# Designing an Antibody Fv Against the Sulfur Carrier Protein ThiS

## The surface and the starting point

The surface covered here combined a greasy patch with acidic spots. The target's F17, I36, I41, L50, M52 and P53 offered hydrophobic contact, D20, D37, E47 and E48 supplied negative charge, and K14, S15, T39, Q45, T49 and Q55 added polar groups. The target was ThiS, a sulfur carrier protein from Bacteroidales bacterium; proteins of this family carry sulfur for thiamin synthesis.

Target sequence: MTIYLNNEPIKLEKSIFLSDFLKQKNISTQGIAIAIDQTIIPRTQWEETLLMPDQKILIIHAVTGG

The binder was an antibody Fv, with a heavy chain (HC) and a light chain (LC), each numbered sequentially from its first residue.

Starting design: VH: DVQLQESGPGLVKPSQSLSLTCTVTGYSITSSFLSNWIRQFPGNKLEWMGYISYTGNTYYNPSLKSRISITRDTSKNQFFLQLNSVTTEDTATYYCAIVRRGKSYWGQGTLVTVSA VL: DIVLTQSPTIMSVSPGEKVTLTCSASSSVTSELFYWYQQKPGSSPKVWIYSTSKLASGVPARFSGSGSGTSYSLTISSMEAEDAASYFCLQLDSTTMTFGGGTKLELK

This is the structural model for those sequences.
Amino acid sequence: MTIYLNNEPIKLEKSIFLSDFLKQKNISTQGIAIAIDQTIIPRTQWEETLLMPDQKILIIHAVTGG
Amino acid sequence: DVQLQESGPGLVKPSQSLSLTCTVTGYSITSSFLSNWIRQFPGNKLEWMGYISYTGNTYYNPSLKSRISITRDTSKNQFFLQLNSVTTEDTATYYCAIVRRGKSYWGQGTLVTVSA
Amino acid sequence: DIVLTQSPTIMSVSPGEKVTLTCSASSSVTSELFYWYQQKPGSSPKVWIYSTSKLASGVPARFSGSGSGTSYSLTISSMEAEDAASYFCLQLDSTTMTFGGGTKLELK
Repeated sequence: MTIYLNNEPIKLEKSIFLSDFLKQKNISTQGIAIAIDQTIIPRTQWEETLLMPDQKILIIHAVTGG
Repeated sequence: DVQLQESGPGLVKPSQSLSLTCTVTGYSITSSFLSNWIRQFPGNKLEWMGYISYTGNTYYNPSLKSRISITRDTSKNQFFLQLNSVTTEDTATYYCAIVRRGKSYWGQGTLVTVSA
Repeated sequence: DIVLTQSPTIMSVSPGEKVTLTCSASSSVTSELFYWYQQKPGSSPKVWIYSTSKLASGVPARFSGSGSGTSYSLTISSMEAEDAASYFCLQLDSTTMTFGGGTKLELK
């Protein structure tokens, strides 16, 4: 199956949970938000969010500081 | 406290359509879990029928693909099963279920009998 | 299409004995998405073991799960009367779920 991370295609052999995907890609989770198909996925749901074929995942970096 | 309840007719004639409603309380069906229909035949075998995902996409068991439709009404927190062209082999207990990674929530099940 | 095979259909075990239930897959499945469900008569199934080896909340420590690829097992270190139930394996691939046929575990 294929998903898209920041518009780059990523080939996955099987479905994976979002939290496990972030770990496999060594993506730091501090200061980011995640959207899938333009829907923000609350951080409390990442471990139970199953990635589906052709989904578009966007990493949104929070602006820190004033 | 999460509760699921199946509702719909318990008897359906062959060649007609079976329609069931799952009413969910204590949990939003737009959360990132899967809303499933699963049936259990006489003899206890379980068959996954399909699910509707948190983004509204549907996925079906290939053996049912031509006859099944799963939809939802997010304003009522309900999701629905329609199975067309039923036969006596579709007689089963039908469950709605929300599956989490380490938990699942199931309704109590509703028996649907397909008989002339 | 992945087929999960559980054999035997019925297993009778004496109290205190070690129990091993097996589930074989027709092709390799993802261990993180492999489950065991327990079902007692008159009740809906309950997730018992998830991600191959993790016990669901409230499951006694005498239960364990293991496996990878095409071969998975559920073990009860010492059979208790309340463990008599039907056990189903389940796998979730990218868009589908598949149940095994189940093993009914009876107390001898």

Structures and outcomes alike were computed by a structure prediction model, not measured. Each mutant was compared with the working design, the best found up to that point.

## 1. HC F33L / LC L33W

Flag on HC F33L / LC L33W: possible loss of predicted affinity. The working design stayed as it was. HC F33, in CDR-H1, had rested on the target's E48, while LC L33, in CDR-L1, had covered S15, F17 and L50. The mutant's pose was too uncertain to show what replaced those contacts. Tryptophan is much bulkier than leucine, so crowding at LC 33 was a plausible cause, but the two mutations were not separated.

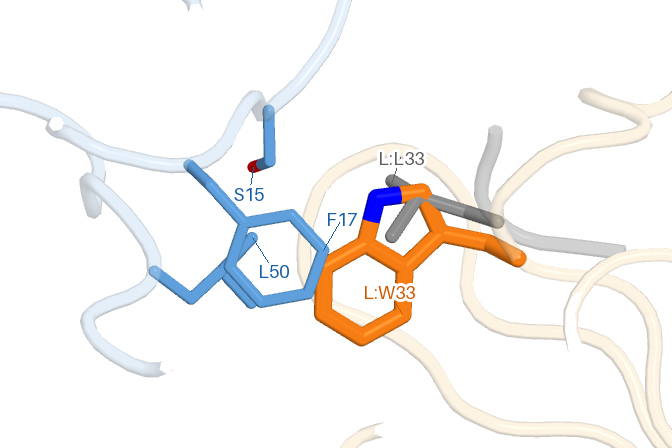
Close-up of LC L33W, with the old side chain in gray, the new one in orange, and target residues S15, F17 and L50 in blue. Dashes in these pictures mark polar contacts in a single prediction; the text counts only contacts that most of the models share.

## 2. HC R101W / LC S94I / LC T95N

The HC R101W / LC S94I / LC T95N mutant was predicted to bind the target less avidly than the working design, which was kept. HC R101, in CDR-H3, had paired its charge with the target's D20, bonded to the backbone of E47 and lain along F17. In CDR-L3, the backbone of LC S94 had bonded to S15, and LC T95 had touched P53. No reliable new contacts could be read. Tryptophan carries no positive charge to offer D20, which probably hurt, though the light-chain mutations may have contributed.

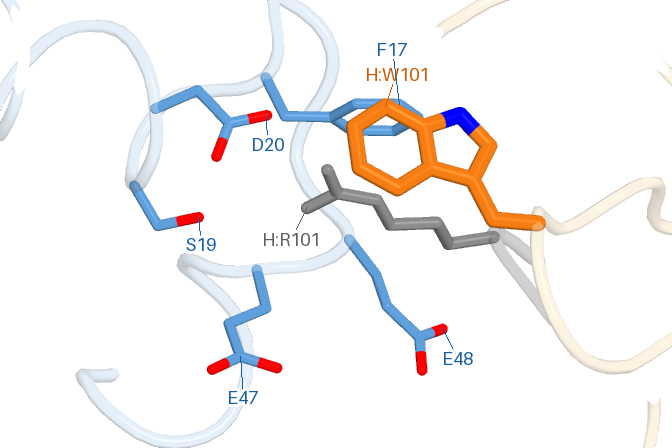
Close-up of HC R101W, laid onto the earlier design's pose, with target residues F17, S19, D20, E47 and E48.

## 3. HC L34I / HC R101K / LC S28E / LC Y35F

Introduced into the binder together, HC L34I, HC R101K, LC S28E and LC Y35F gave a predicted affinity that was about conserved, and the working design did not change. In CDR-H1, I34 still touched the target's M52. K101 kept against F17 and reached E48, but the salt bridge to D20 and the bond to E47's backbone were gone. In CDR-L1, the backbone of E28 bonded to K14, while position 35 had no lasting target contact with either residue. New contacts may have offset the lost ones.

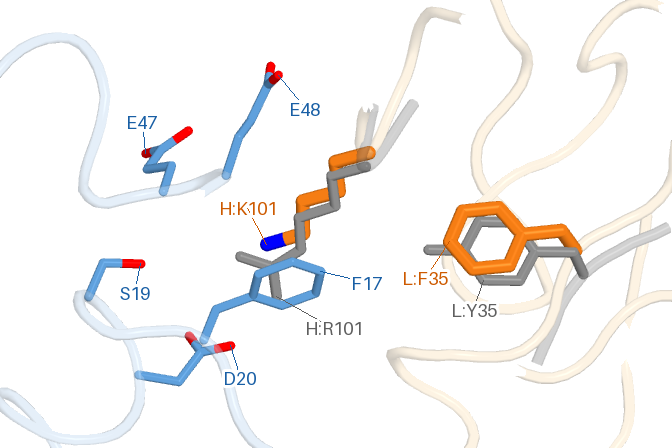
Close-up of HC R101K and LC Y35F, with target residues F17, S19, D20, E47 and E48.

## 4. HC S32A / LC D93E

In simulations of the complex, the HC S32A / LC D93E variant was predicted to bind about as favorably as the working design, which was retained. HC S32, in CDR-H1, had used its side chain to hydrogen-bond the target's Q45 and T49, and alanine could not. Yet the backbone bond from position 32 to Q45 survived, as did contact with both residues. LC 93, in CDR-L3, made only glancing contact before and after. The side-chain hydrogen bonds therefore seemed to add little.

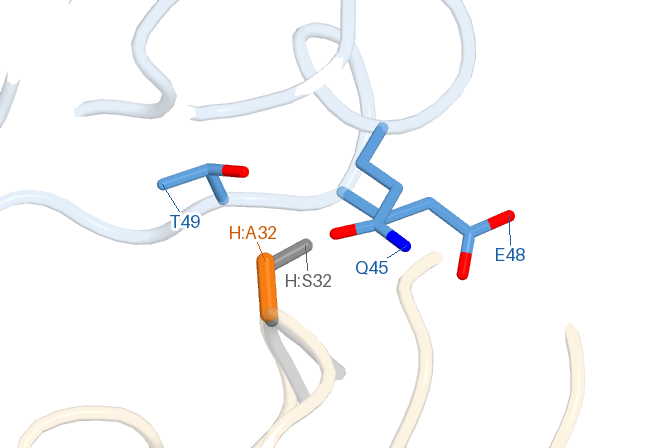
Close-up of HC S32A, with target residues Q45, E48 and T49.

## 5. LC L33F / LC L92E

What was modeled here was LC L33F / LC L92E, and it appeared to impair predicted binding, leaving the working design in place. Both leucines, in CDR-L1 and CDR-L3, had touched the target's L50, and L33 had also covered S15 and F17. The new arrangement could not be placed with confidence. A charged glutamate is a poor partner for greasy L50, a likely part of the problem, but the effect of phenylalanine was not isolated.

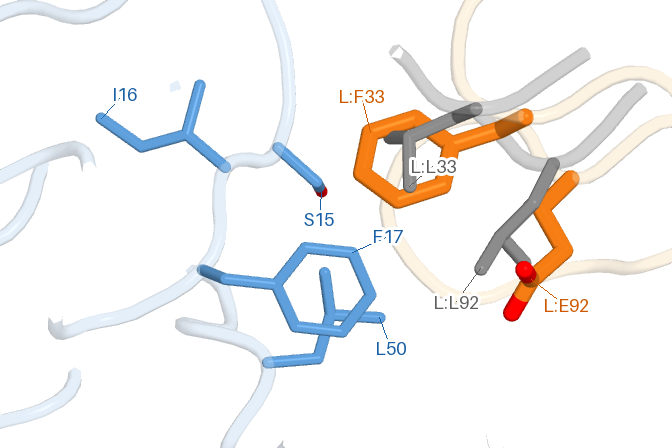
Close-up of LC L33F and LC L92E, with target residues S15, I16, F17 and L50.

## 6. HC R100K / LC L33W / LC D93T

Note re HC R100K / LC L33W / LC D93T: weaker predicted affinity for the target. The working design carried on. HC R100, in CDR-H3, had formed a salt bridge with the target's E48. Lysine keeps the positive charge, so loss of charge could not explain the result. The tryptophan at LC 33 was again a suspect for its bulk, but without a dependable pose the three mutations could not be told apart.

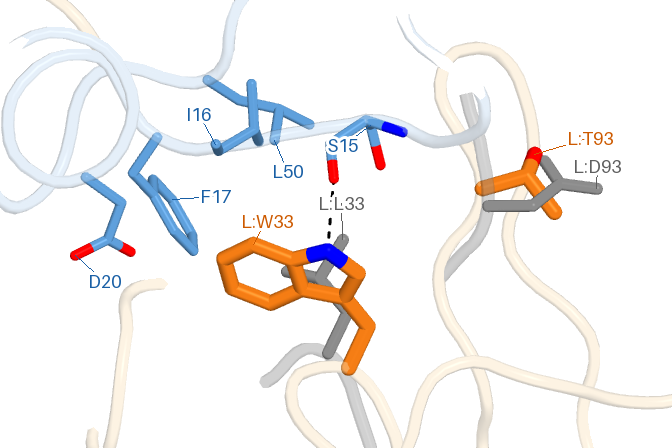
Close-up of LC L33W and LC D93T, with target residues S15, I16, F17, D20 and L50.

## 7. HC Y54F / LC V29I / LC T30N

Flag on HC Y54F / LC V29I / LC T30N: possible gain in predicted affinity. This mutant became the working design. HC Y54, in CDR-H2, had touched the target's I41 and T49 and hydrogen-bonded to Q55 and the backbone of L50; F54 kept only the I41 contact. In CDR-L1, N30 settled against K14 and its side chain bonded to the backbone of S15, where T30 had made only slight contact. I29 had no lasting contact. Asparagine's polar side chain may have helped, but the gain belonged to the set.

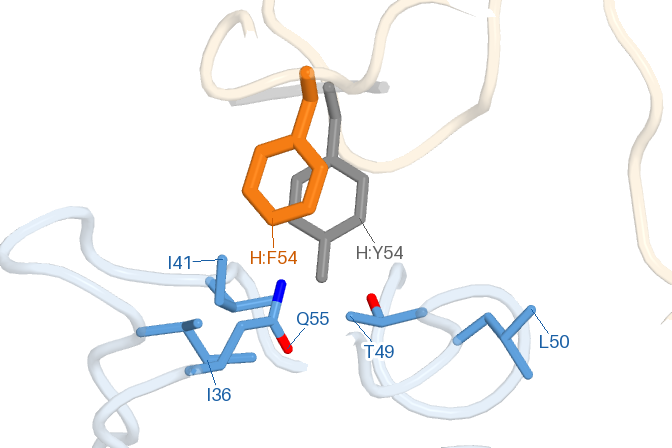
Close-up of HC Y54F, with target residues I36, I41, T49, L50 and Q55.

## 8. HC S53I / HC T55N

The HC S53I / HC T55N mutant was predicted to bind the target far more avidly than the working design, and it took over that role. Both positions lie in CDR-H2. S53 had touched nothing consistently, whereas I53 lay against the target's M52. T55 had only grazed D37, whereas N55 hydrogen-bonded to it. Neighboring F54 also gained contact with T39. Greasy isoleucine beside methionine and polar asparagine beside aspartate both made chemical sense, though their shares of the gain were unknown.

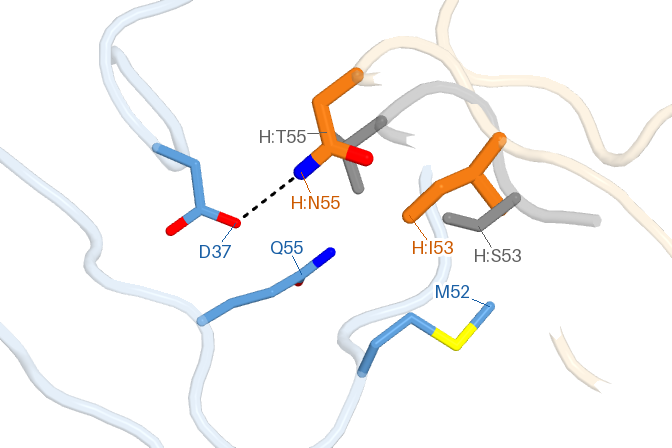
Close-up of HC T55N and HC S53I, with target residues D37, M52 and Q55.

## 9. HC F54M / HC R101Y

Introduced into the binder, HC F54M / HC R101Y gave a predicted affinity that was severely compromised, so the working design was unchanged. F54 had been resting on the target's I36 and T39. R101 had paired with D20, bonded to E47's backbone, touched F17 and E48, and used its own backbone to bond E48. The model offered no trustworthy replacement for either. Tyrosine lacks the positive charge that suited D20, a probable factor, but methionine's part remained open.

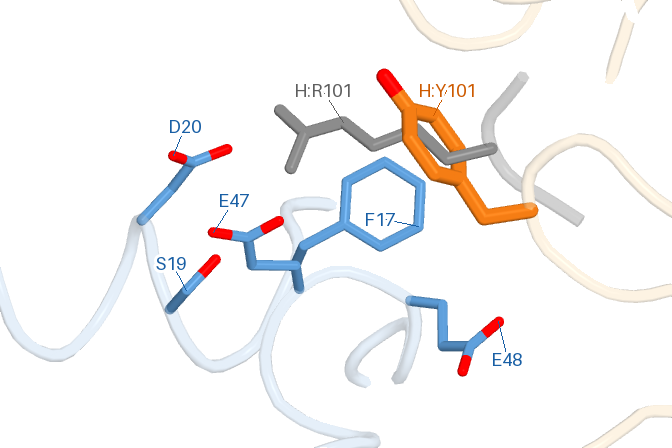
Close-up of HC R101Y, with target residues F17, S19, D20, E47 and E48.

## 10. HC F54Y / HC N55T / LC I29V / LC N30T

In simulations of the complex, the HC F54Y / HC N55T / LC I29V / LC N30T variant was predicted to bind less favorably than the working design, which stood. All four mutations restored starting residues. Y54 regained its hydrogen bond to the target's Q55, but T55 lost the one to D37, and T30 lost both the bond to S15's backbone and firm contact with K14. Position 29 touched nothing steadily either way. The lost polar contacts probably outweighed the one regained.

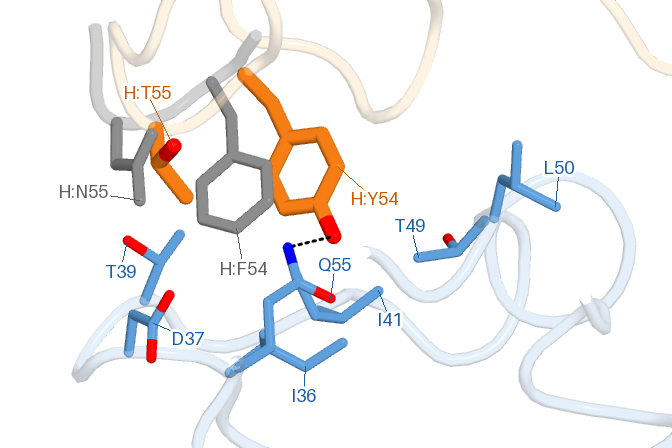
Close-up of HC F54Y and HC N55T, with target residues I36, D37, T39, I41, T49, L50 and Q55.

## 11. HC F33I / HC L34F / HC Y51L / HC R101I

What was modeled here was HC F33I / HC L34F / HC Y51L / HC R101I, and it appeared to impair predicted binding greatly. The working design was kept. F33 had touched the target's E48, Y51 in CDR-H2 had covered M52, L34 had only brushed M52, and R101 had held D20 and the E47–E48 stretch. The modeled pose was too unsure to read. Isoleucine cannot replace arginine's charge, a likely contributor among four simultaneous changes.

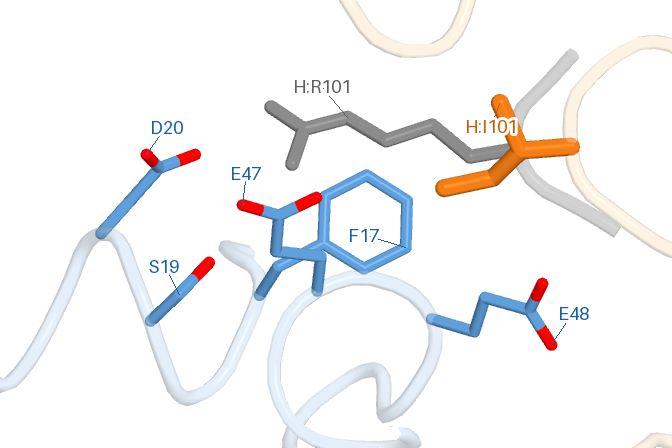
Close-up of HC R101I, with target residues F17, S19, D20, E47 and E48.

## 12. HC S32D / LC L33M

Note re HC S32D / LC L33M: much weaker predicted affinity for the target, with the working design retained. S32 had bonded to the target's Q45 through both backbone and side chain, and had also reached I41 and T49. D32 held on to none of this. M33, by contrast, touched S15, I16, F17 and L50, more residues than leucine had. The added negative charge, near acidic E47 and E48, was the likelier culprit, though not a proven one.

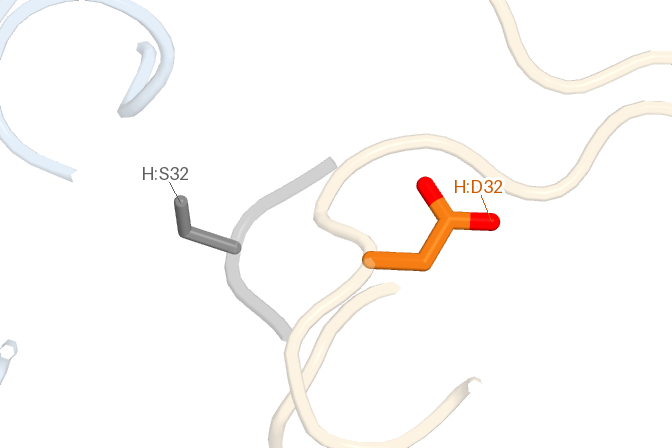
Close-up of HC S32D, with the old binder laid onto the new pose and no target residue near enough to be drawn.

## 13. HC Y51N / HC I53M / HC F54S / LC T95D

Flag on HC Y51N / HC I53M / HC F54S / LC T95D: possible large loss of predicted affinity. The working design remained. Y51 and I53 had both covered the target's M52, F54 had rested on I36 and T39, and LC T95 had touched P53. No new contacts could be assigned with confidence. Asparagine and serine are smaller and more polar than the aromatics they replaced, which probably weakened the greasy contact, but no single mutation could be blamed.

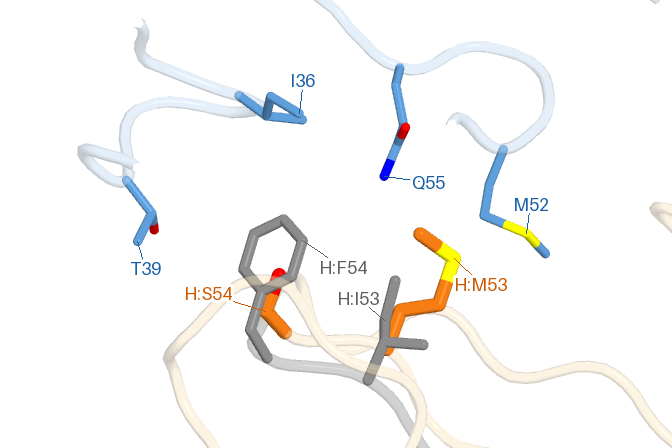
Close-up of HC I53M and HC F54S, with target residues I36, T39, M52 and Q55.

## 14. HC S31I / HC F54Y / HC R100I / LC L92M

The HC S31I / HC F54Y / HC R100I / LC L92M mutant was predicted to bind the target far less avidly than the working design, which held its place. Most contacts persisted or grew: I31 touched the target's Q45, Y54 kept I36 and T39 and bonded to Q55, and M92 reached L50 and M52. I100 still touched E48 but had lost the salt bridge. That missing charge pair was the clearest candidate, though not an isolated one.

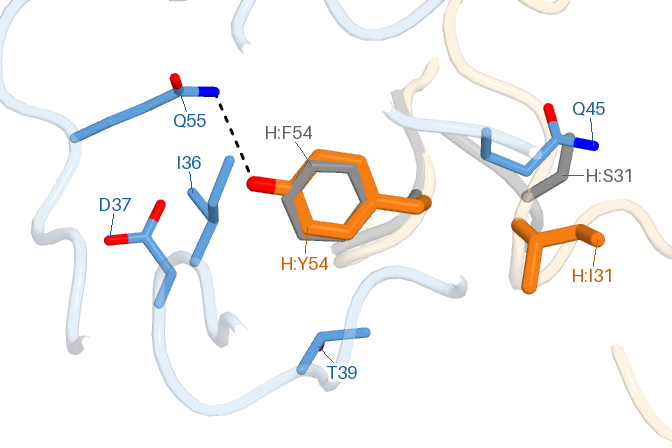
Close-up of HC F54Y and HC S31I, with target residues I36, D37, T39, Q45 and Q55.

## 15. HC S32A / HC F33G / HC G102S / LC L92I

Introduced into the binder, HC S32A / HC F33G / HC G102S / LC L92I gave a predicted affinity that was improved, and the mutant became the working design. A32 kept its backbone bond to the target's Q45 and touched Q45, E48 and T49, without the serine's side-chain bonds. G33 gave up the contact with E48, S102 in CDR-H3 only skimmed E48, and I92 met L50 more lightly than leucine had. The contacts did not explain the gain.

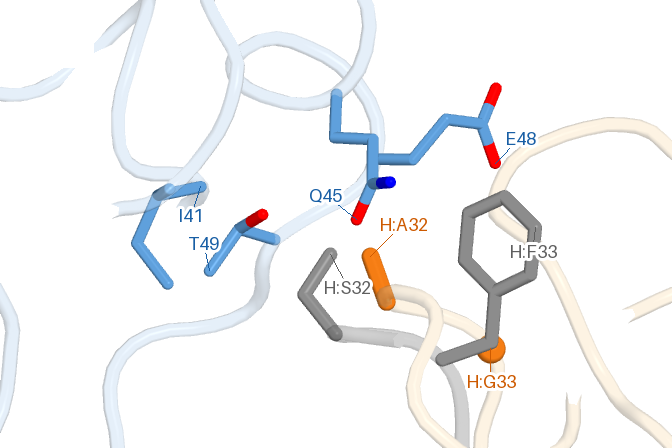
Close-up of HC S32A and HC F33G, with target residues I41, Q45, E48 and T49.

## The final design

The last mutant was the best overall, with predicted binding far better than the start and a confidently modeled interface.

Final design: VH: DVQLQESGPGLVKPSQSLSLTCTVTGYSITSAGLSNWIRQFPGNKLEWMGYIIFNGNTYYNPSLKSRISITRDTSKNQFFLQLNSVTTEDTATYYCAIVRRSKSYWGQGTLVTVSA VL: DIVLTQSPTIMSVSPGEKVTLTCSASSSINSELFYWYQQKPGSSPKVWIYSTSKLASGVPARFSGSGSGTSYSLTISSMEAEDAASYFCLQIDSTTMTFGGGTKLELK

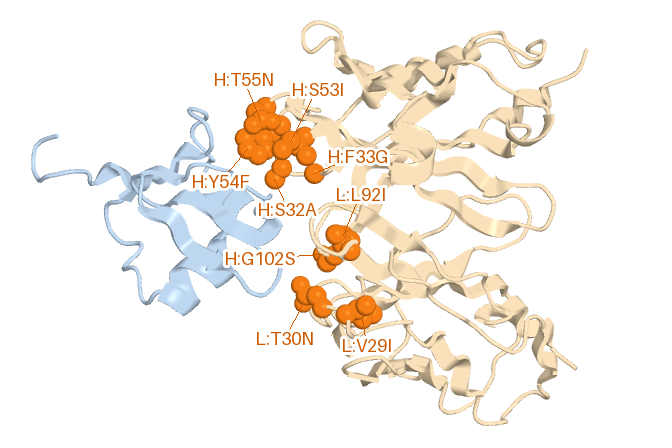
The whole final complex, with the target in pale blue, the binder in pale orange, and side chains that differ from the start as orange spheres.

## What this target wants from a binder

The predictions favored positive charge in CDR-H3. HC R101 faced the target's D20: uncharged replacements appeared only in losing sets, while lysine sat in a set that broke even. HC R100 faced E48 and was best left as arginine, although its replacements were never tested alone.

In CDR-H2, they favored greasy contact from Y51 and I53 on M52, phenylalanine at 54 near I36, T39 and I41, and asparagine at 55 for D37. HC 32 wanted a small residue: serine and alanine both served, with the backbone bond to Q45 intact, whereas aspartate came with a large loss.

On the light chain, leucine suited position 33 beside F17 and L50; tryptophan, phenylalanine and methionine all appeared in losing sets. N30 served K14 and S15, and position 92 accepted leucine or isoleucine near L50.

The predictions advised against adding negative charge near the acidic residues, removing the CDR-H3 arginines' charge, or shrinking the CDR-H2 aromatics. Because mutations came in groups, these remain well-supported suspicions rather than isolated effects.